Designing a minibinder against ribosome-recycling factor

The surface we want to cover is a mostly helical face of ribosome-recycling factor from Actinomycetota. A long helix near the end of the chain offers a strip of small alanines bordered by charged side chains, and an earlier helix adds to one edge. Our 64-residue binder lays its second and third helices against this face. Every structure here, and every gain, loss or lack of change, is estimated by computation rather than measured.

The target sequence is: MSDIIDLTAAERRMQGAMESVRSNFATIRTGRANPSLLDRIEVEAYGTKMDLRSVASIGAPEPRLLTVTPFDPNSLKDIERAIRDADIGLNPQNDGKMLRLPIPELTEERRRELIRMARSMAEEARVSVRNVRRDEMRDVHELRREGEISQDDEHRAETELQQLTDSYVKRVDAVLADKEAELLEV

The starting binder is: MIEFKNLEEVKKEMEKLLTPKEIEEFFEELEEFRKEEGLKPATEKKQKYAFQIFYYRLKERAER

Modelled complex:
Amino acid sequence: MSDIIDLTAAERRMQGAMESVRSNFATIRTGRANPSLLDRIEVEAYGTKMDLRSVASIGAPEPRLLTVTPFDPNSLKDIERAIRDADIGLNPQNDGKMLRLPIPELTEERRRELIRMARSMAEEARVSVRNVRRDEMRDVHELRREGEISQDDEHRAETELQQLTDSYVKRVDAVLADKEAELLEV
Amino acid sequence: MIEFKNLEEVKKEMEKLLTPKEIEEFFEELEEFRKEEGLKPATEKKQKYAFQIFYYRLKERAER
């Protein structure tokens, strides 16, 4: 069987569009407490910088509340200072045993803005997927014009490429729906 | 939009628009995206809401 279209190469390009969506969606914060918000924080302890996770337990007991409980109570002020210095927009509340980090509520306006951003990013990905199809079909049409493939070969290639395209457009729609659900959840 | 009672009801309706393989691939893709954001695996309730939104988007597009 002759392979007229390298569907593996076309699919690889479409996977690139999915990776772009993943990267873009990672920049959209949901407004929910997630310990990963503190991943980049380093605390100076014992003369060296250490990851926050290595010196404290991080919890999310409520949807918009993070807690930081030091393993060593004497580190509490150092951990608080590190969090304030990181300038991540959180205002730690120190009760002498742990830090409470309230996560600001998303306003209705901000939530709608983030949903519009996600939808725009998804549309860009769908356009990218369709562009891959268009570019590959141009090559197929050229092969047909040059007599390298039959009309039946061209039709089969068009069908297979459209099926692949439809699959990836649906994949973009699915991840967008998941992101929308996360942004709408109260 | 009509809210489905559970994830199985959404899956059953999605089979009218998608193959079982496509549905499974979408579940895998969604969990991969959630991992990249540092989120816990989705509960069935969250999966139901996400697929409910997805289902109605697909249905609307198919009816055009």

Each variant is compared with the working design, the best binder so far, and its substitutions are kept only if it improves on that design.

We begin with Glu37Phe, in the binder's second helix, where the glutamate forms a salt bridge with target Lys179. The variant is predicted to bind more weakly. It cannot be placed reliably on the target, so we can only suspect that the lost charge pair matters.

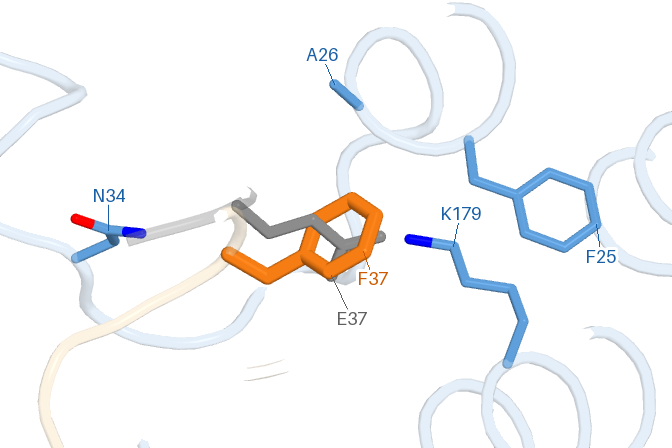
Glu37Phe near target Phe25 and Lys179, with the old side chain gray, the new one orange and target residues blue. Each close-up shows one of several predicted models, with close polar atoms joined by dashes; some don't hold up in repeat predictions, and the text doesn't count them.

Next come Glu25Leu and Phe54Ile. Binder Glu25, in the second helix, has no stable partner, while Phe54, in the third, rests against target Asp173 and Ala174. The pair is predicted to be severely damaging. No dependable binding geometry emerges. A branched side chain may cover this patch less well than a flat ring, though either substitution could be responsible.

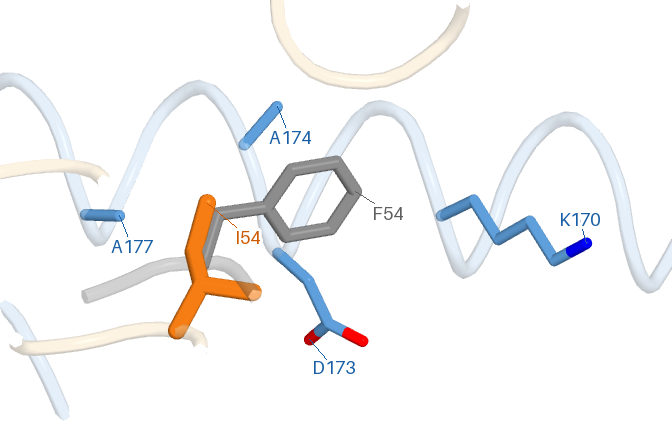
Phe54Ile beside target Asp173, Ala174 and Ala177.

Phe33Leu changes a second-helix ring that reaches target Met18, Arg22, Phe25 and Val175. Weaker binding is predicted. The resulting complex is uncertain, but leucine may be too small to span the two target helices.

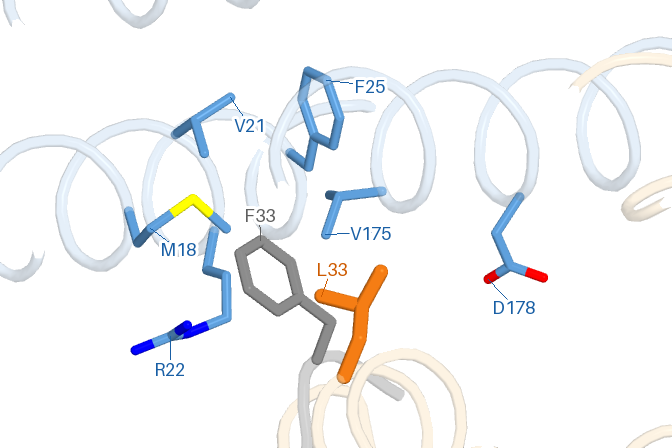
Phe33Leu among target Met18, Arg22, Phe25 and Val175.

Now consider Glu25Lys with Phe54Tyr, reversing a charge that has no lasting target contact and adding a hydroxyl to the ring over target Asp173 and Ala174. This variant is predicted to bind much more weakly. With no trustworthy arrangement to inspect, we cannot divide the blame from this result alone.

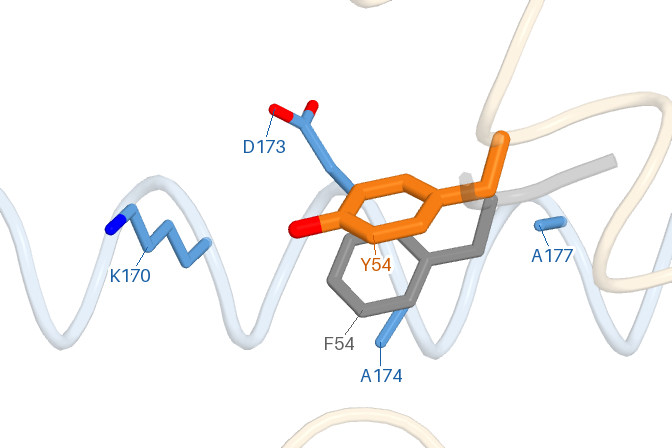
Phe54Tyr with target Lys170, Asp173 and Ala174.

Glu36Asp and Lys46Gly alter both binding helices. Binder Glu36 lies against target Arg22, and binder Lys46 touches target Glu185 while close to the like-charged Arg32. The combination is predicted to be damaging. Its placement is unresolved; the shorter side chains may lose contact, and glycine may loosen the third helix.

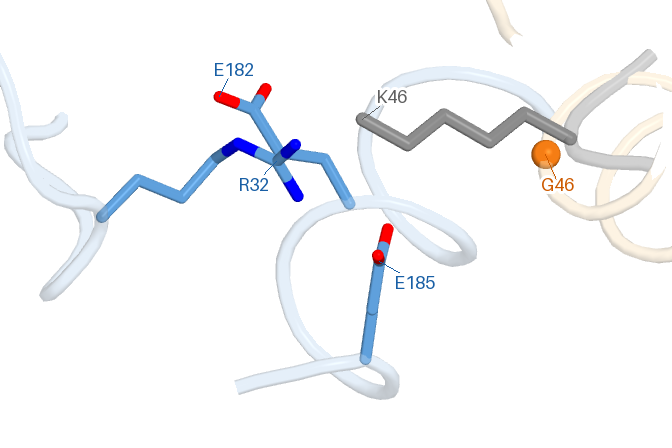
Lys46Gly near target Arg32, Glu182 and Glu185.

Leu39Ile and Lys46Leu change a loop residue touching target Glu182 and that same lysine by target Glu185 and Arg32. The prediction is weaker binding. The new contacts cannot be read with confidence, but removing the possible repulsion from Arg32 has not been enough in either pairing.

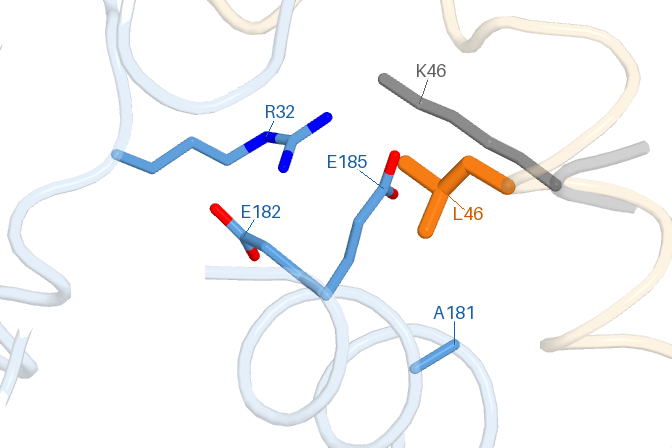
Lys46Leu beside target Arg32, Ala181, Glu182 and Glu185.

Here is Phe54Tyr by itself, at the ring covering target Asp173 and Ala174. It is predicted to be damaging. No clear binding mode appears, though the hydroxyl may be hard to accommodate in a close-fitting patch. The loss is smaller than with Glu25Lys included, suggesting that the charge reversal added a cost there.

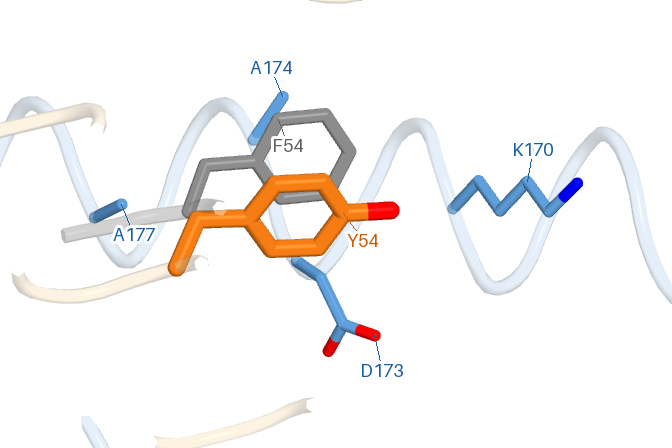
Phe54Tyr alone, with target Asp173, Ala174 and Ala177.

Tyr49Leu replaces a third-helix ring that only grazes target Ala181. This substitution is predicted to be advantageous. Leucine now settles against Ala181, probably because a compact nonpolar side chain fits more closely over the alanine's methyl group. The gain comes despite binder Glu37 approaching the like-charged target Glu182. Leu49 joins the working design.

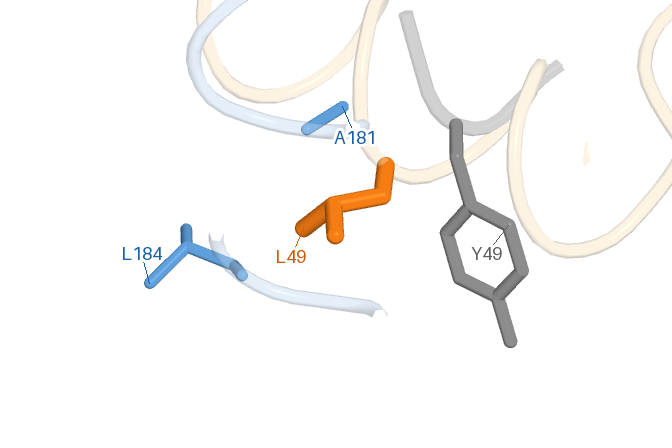
Tyr49Leu next to target Ala181 and Leu184.

Phe26Glu and Arg34Asn both fall in the second helix. The phenylalanine lies against target Lys170 and Arg171, and the binder's arginine now pairs with target Asp178. The variant is predicted to bind more weakly. The binder sits differently, with its Glu26 forming a salt bridge to target Lys170 and its Asn34 just brushing target Ala174. The new pairing apparently cannot replace what the ring and arginine supplied together.

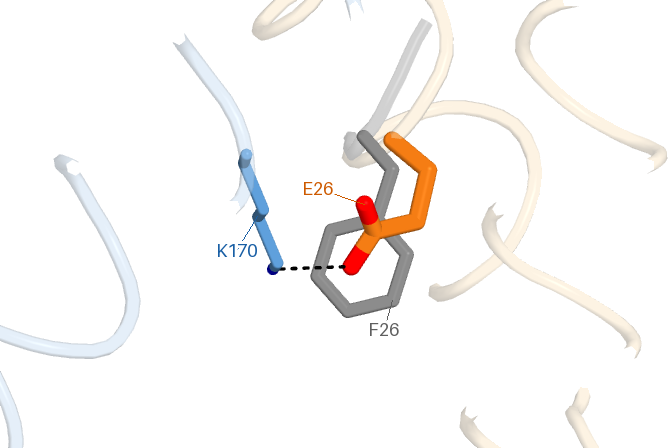
Phe26Glu near target Lys170, with the old binder superimposed on the new pose.

Ile53Trp comes with Leu58Lys, both in the third helix. The isoleucine nestles against target Ala177, Glu180 and Ala181, while the leucine scarcely reaches target Lys170 and Asp173. Far weaker binding is predicted. There is no reliable geometry to explain it; tryptophan may be too bulky, but the lysine could also contribute.

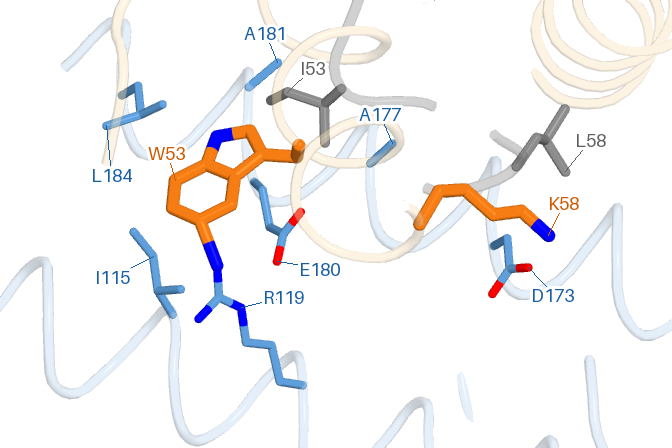
Ile53Trp and Leu58Lys with target Asp173, Ala177, Glu180 and Ala181.

Ile53Met puts a flexible, unbranched chain at that same site over target Ala177, Glu180 and Ala181. It is predicted to be damaging. Methionine touches target Glu180 and Leu184 but leaves both alanines, a loss that may outweigh new salt bridges from binder Arg34 and Lys46 to target Glu182.

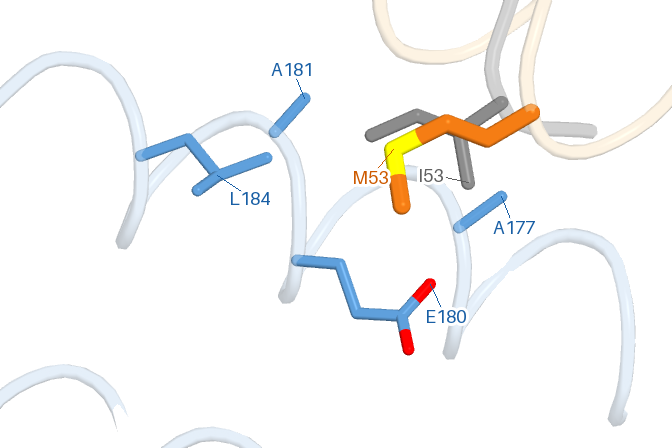
Ile53Met beside target Ala177, Glu180, Ala181 and Leu184.

Thr43Tyr and Ile53Ser change a loop threonine that skims target Glu185 and, again, the isoleucine over the target's alanines. Together they are predicted to be strongly damaging. The complex is poorly defined. Small, polar serine would plausibly leave the alanines uncovered, although its effect is not isolated.

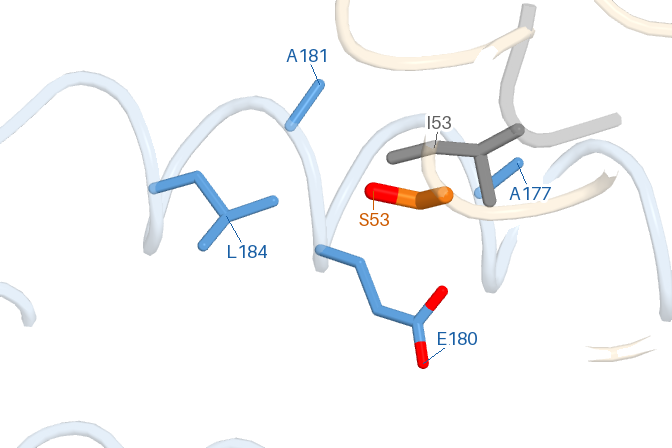
Ile53Ser near target Ala177, Glu180 and Ala181.

Glu22Asp shortens a second-helix side chain that forms a salt bridge with target Lys170. The change is predicted to be tolerated, with about the same binding. Aspartate holds no consistent contact, which suggests that this bridge contributes little. The working design retains Glu22.

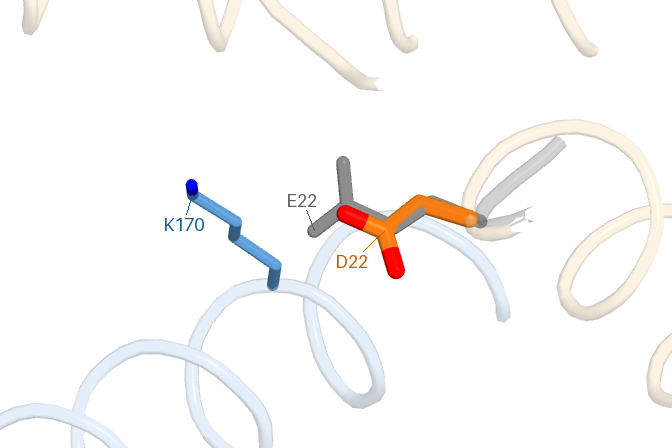
Glu22Asp and target Lys170.

Ile53Phe offers a ring where isoleucine meets target Ala177, Glu180 and Ala181. This variant is predicted to bind more weakly. Phenylalanine keeps those partners and adds target Leu184, while binder Lys46 loses its contact with target Glu182. The contacts do not clearly explain the result, but the variants at position 53 together suggest that isoleucine's compact, branched shape matters.

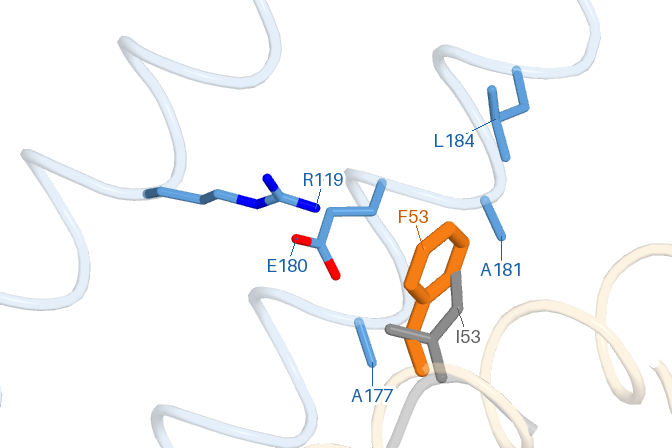
Ile53Phe with target Ala177, Glu180, Ala181 and Leu184.

Arg57Tyr sits a turn farther along the third helix. The arginine touches target Asp173 and Leu176 and forms a salt bridge with Glu180, while lying near the target's positive Arg119. Tighter binding is predicted. Tyrosine lies against target Leu176 and Glu180 and hydrogen-bonds to Arg119 and Glu180, so it probably relieves repulsion while keeping a polar link. In the second helix, binder Phe26 shifts from target Lys170 and Arg171 to Ala174, among other rearrangements. We carry Tyr57 forward alongside Leu49.

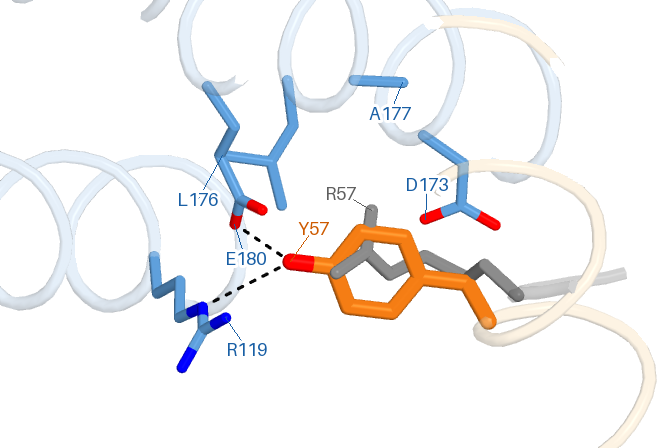
Arg57Tyr among target Arg119, Asp173, Leu176 and Glu180.

Now take Phe33Tyr with Leu39Arg. The ring currently contacts target Arg22, Phe25, Val175 and Asp178, and the loop leucine leans on target Glu182. The pair is predicted to be advantageous. Binder Tyr33 retains target Arg22 and Val175, while binder Arg39 forms salt bridges with Asp178 and Glu182. Elsewhere, binder Phe26 regains target Lys170 and Arg171, and the bridges from binder Glu22 to Lys170 and binder Arg34 to Glu182 disappear. A positive charge plausibly suits this acidic patch, but neither substitution can take sole credit. Both enter the working design.

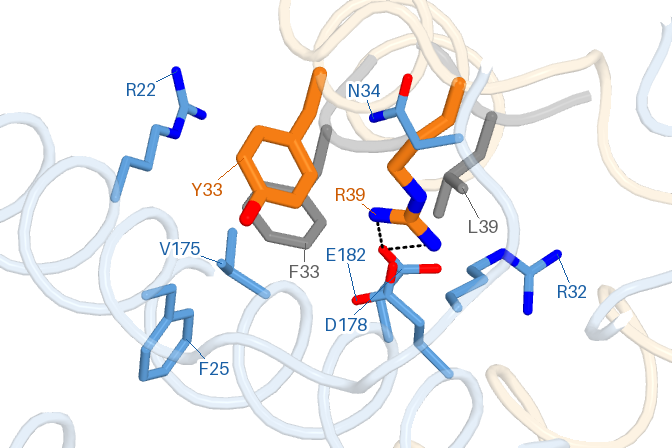
Phe33Tyr and Leu39Arg with target Arg22, Val175, Asp178 and Glu182.

The best design overall therefore carries Phe33Tyr, Leu39Arg, Tyr49Leu and Arg57Tyr. It is predicted to bind much more tightly than the starting binder, and its interface is modelled with confidence.

Its sequence is: MIEFKNLEEVKKEMEKLLTPKEIEEFFEELEEYRKEEGRKPATEKKQKLAFQIFYYYLKERAER

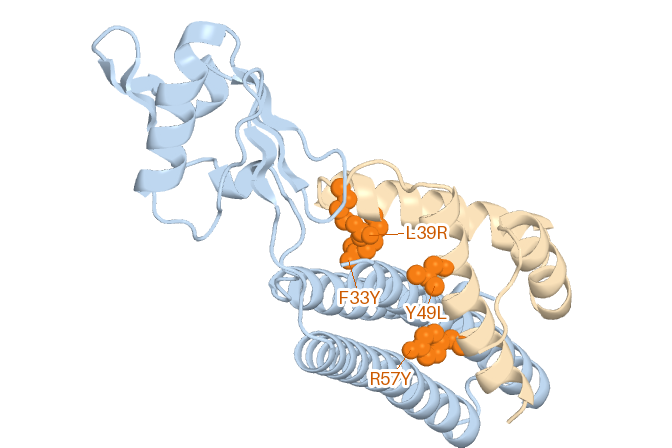
The whole final complex, with the target pale blue, the binder pale orange and the side chains that differ from the start as orange spheres.

So what does this target want? Over its strip of Ala174, Ala177 and Ala181, the predictions favor closely fitted nonpolar side chains: leucine at binder position 49, isoleucine at 53 and phenylalanine at 54, with the untested Leu30 alongside. They favor an aromatic ring at 33 to span the two target helices, and tyrosine over arginine at 57, near target Arg119 and Glu180. On the weaker evidence of paired substitutions, they also favor a ring at 26 against target Lys170 and Arg171, and arginines at 34 and 39 facing the acidic patch of Asp178 and Glu182.

The predictions argue against reshaping binder Ile53, adding a hydroxyl at 54, shrinking the ring at 33 to leucine, or exchanging Glu37 for phenylalanine. They also caution against chasing salt bridges at the expense of fit, since variants that gain a charge pair while giving up packing can still be predicted to bind more weakly.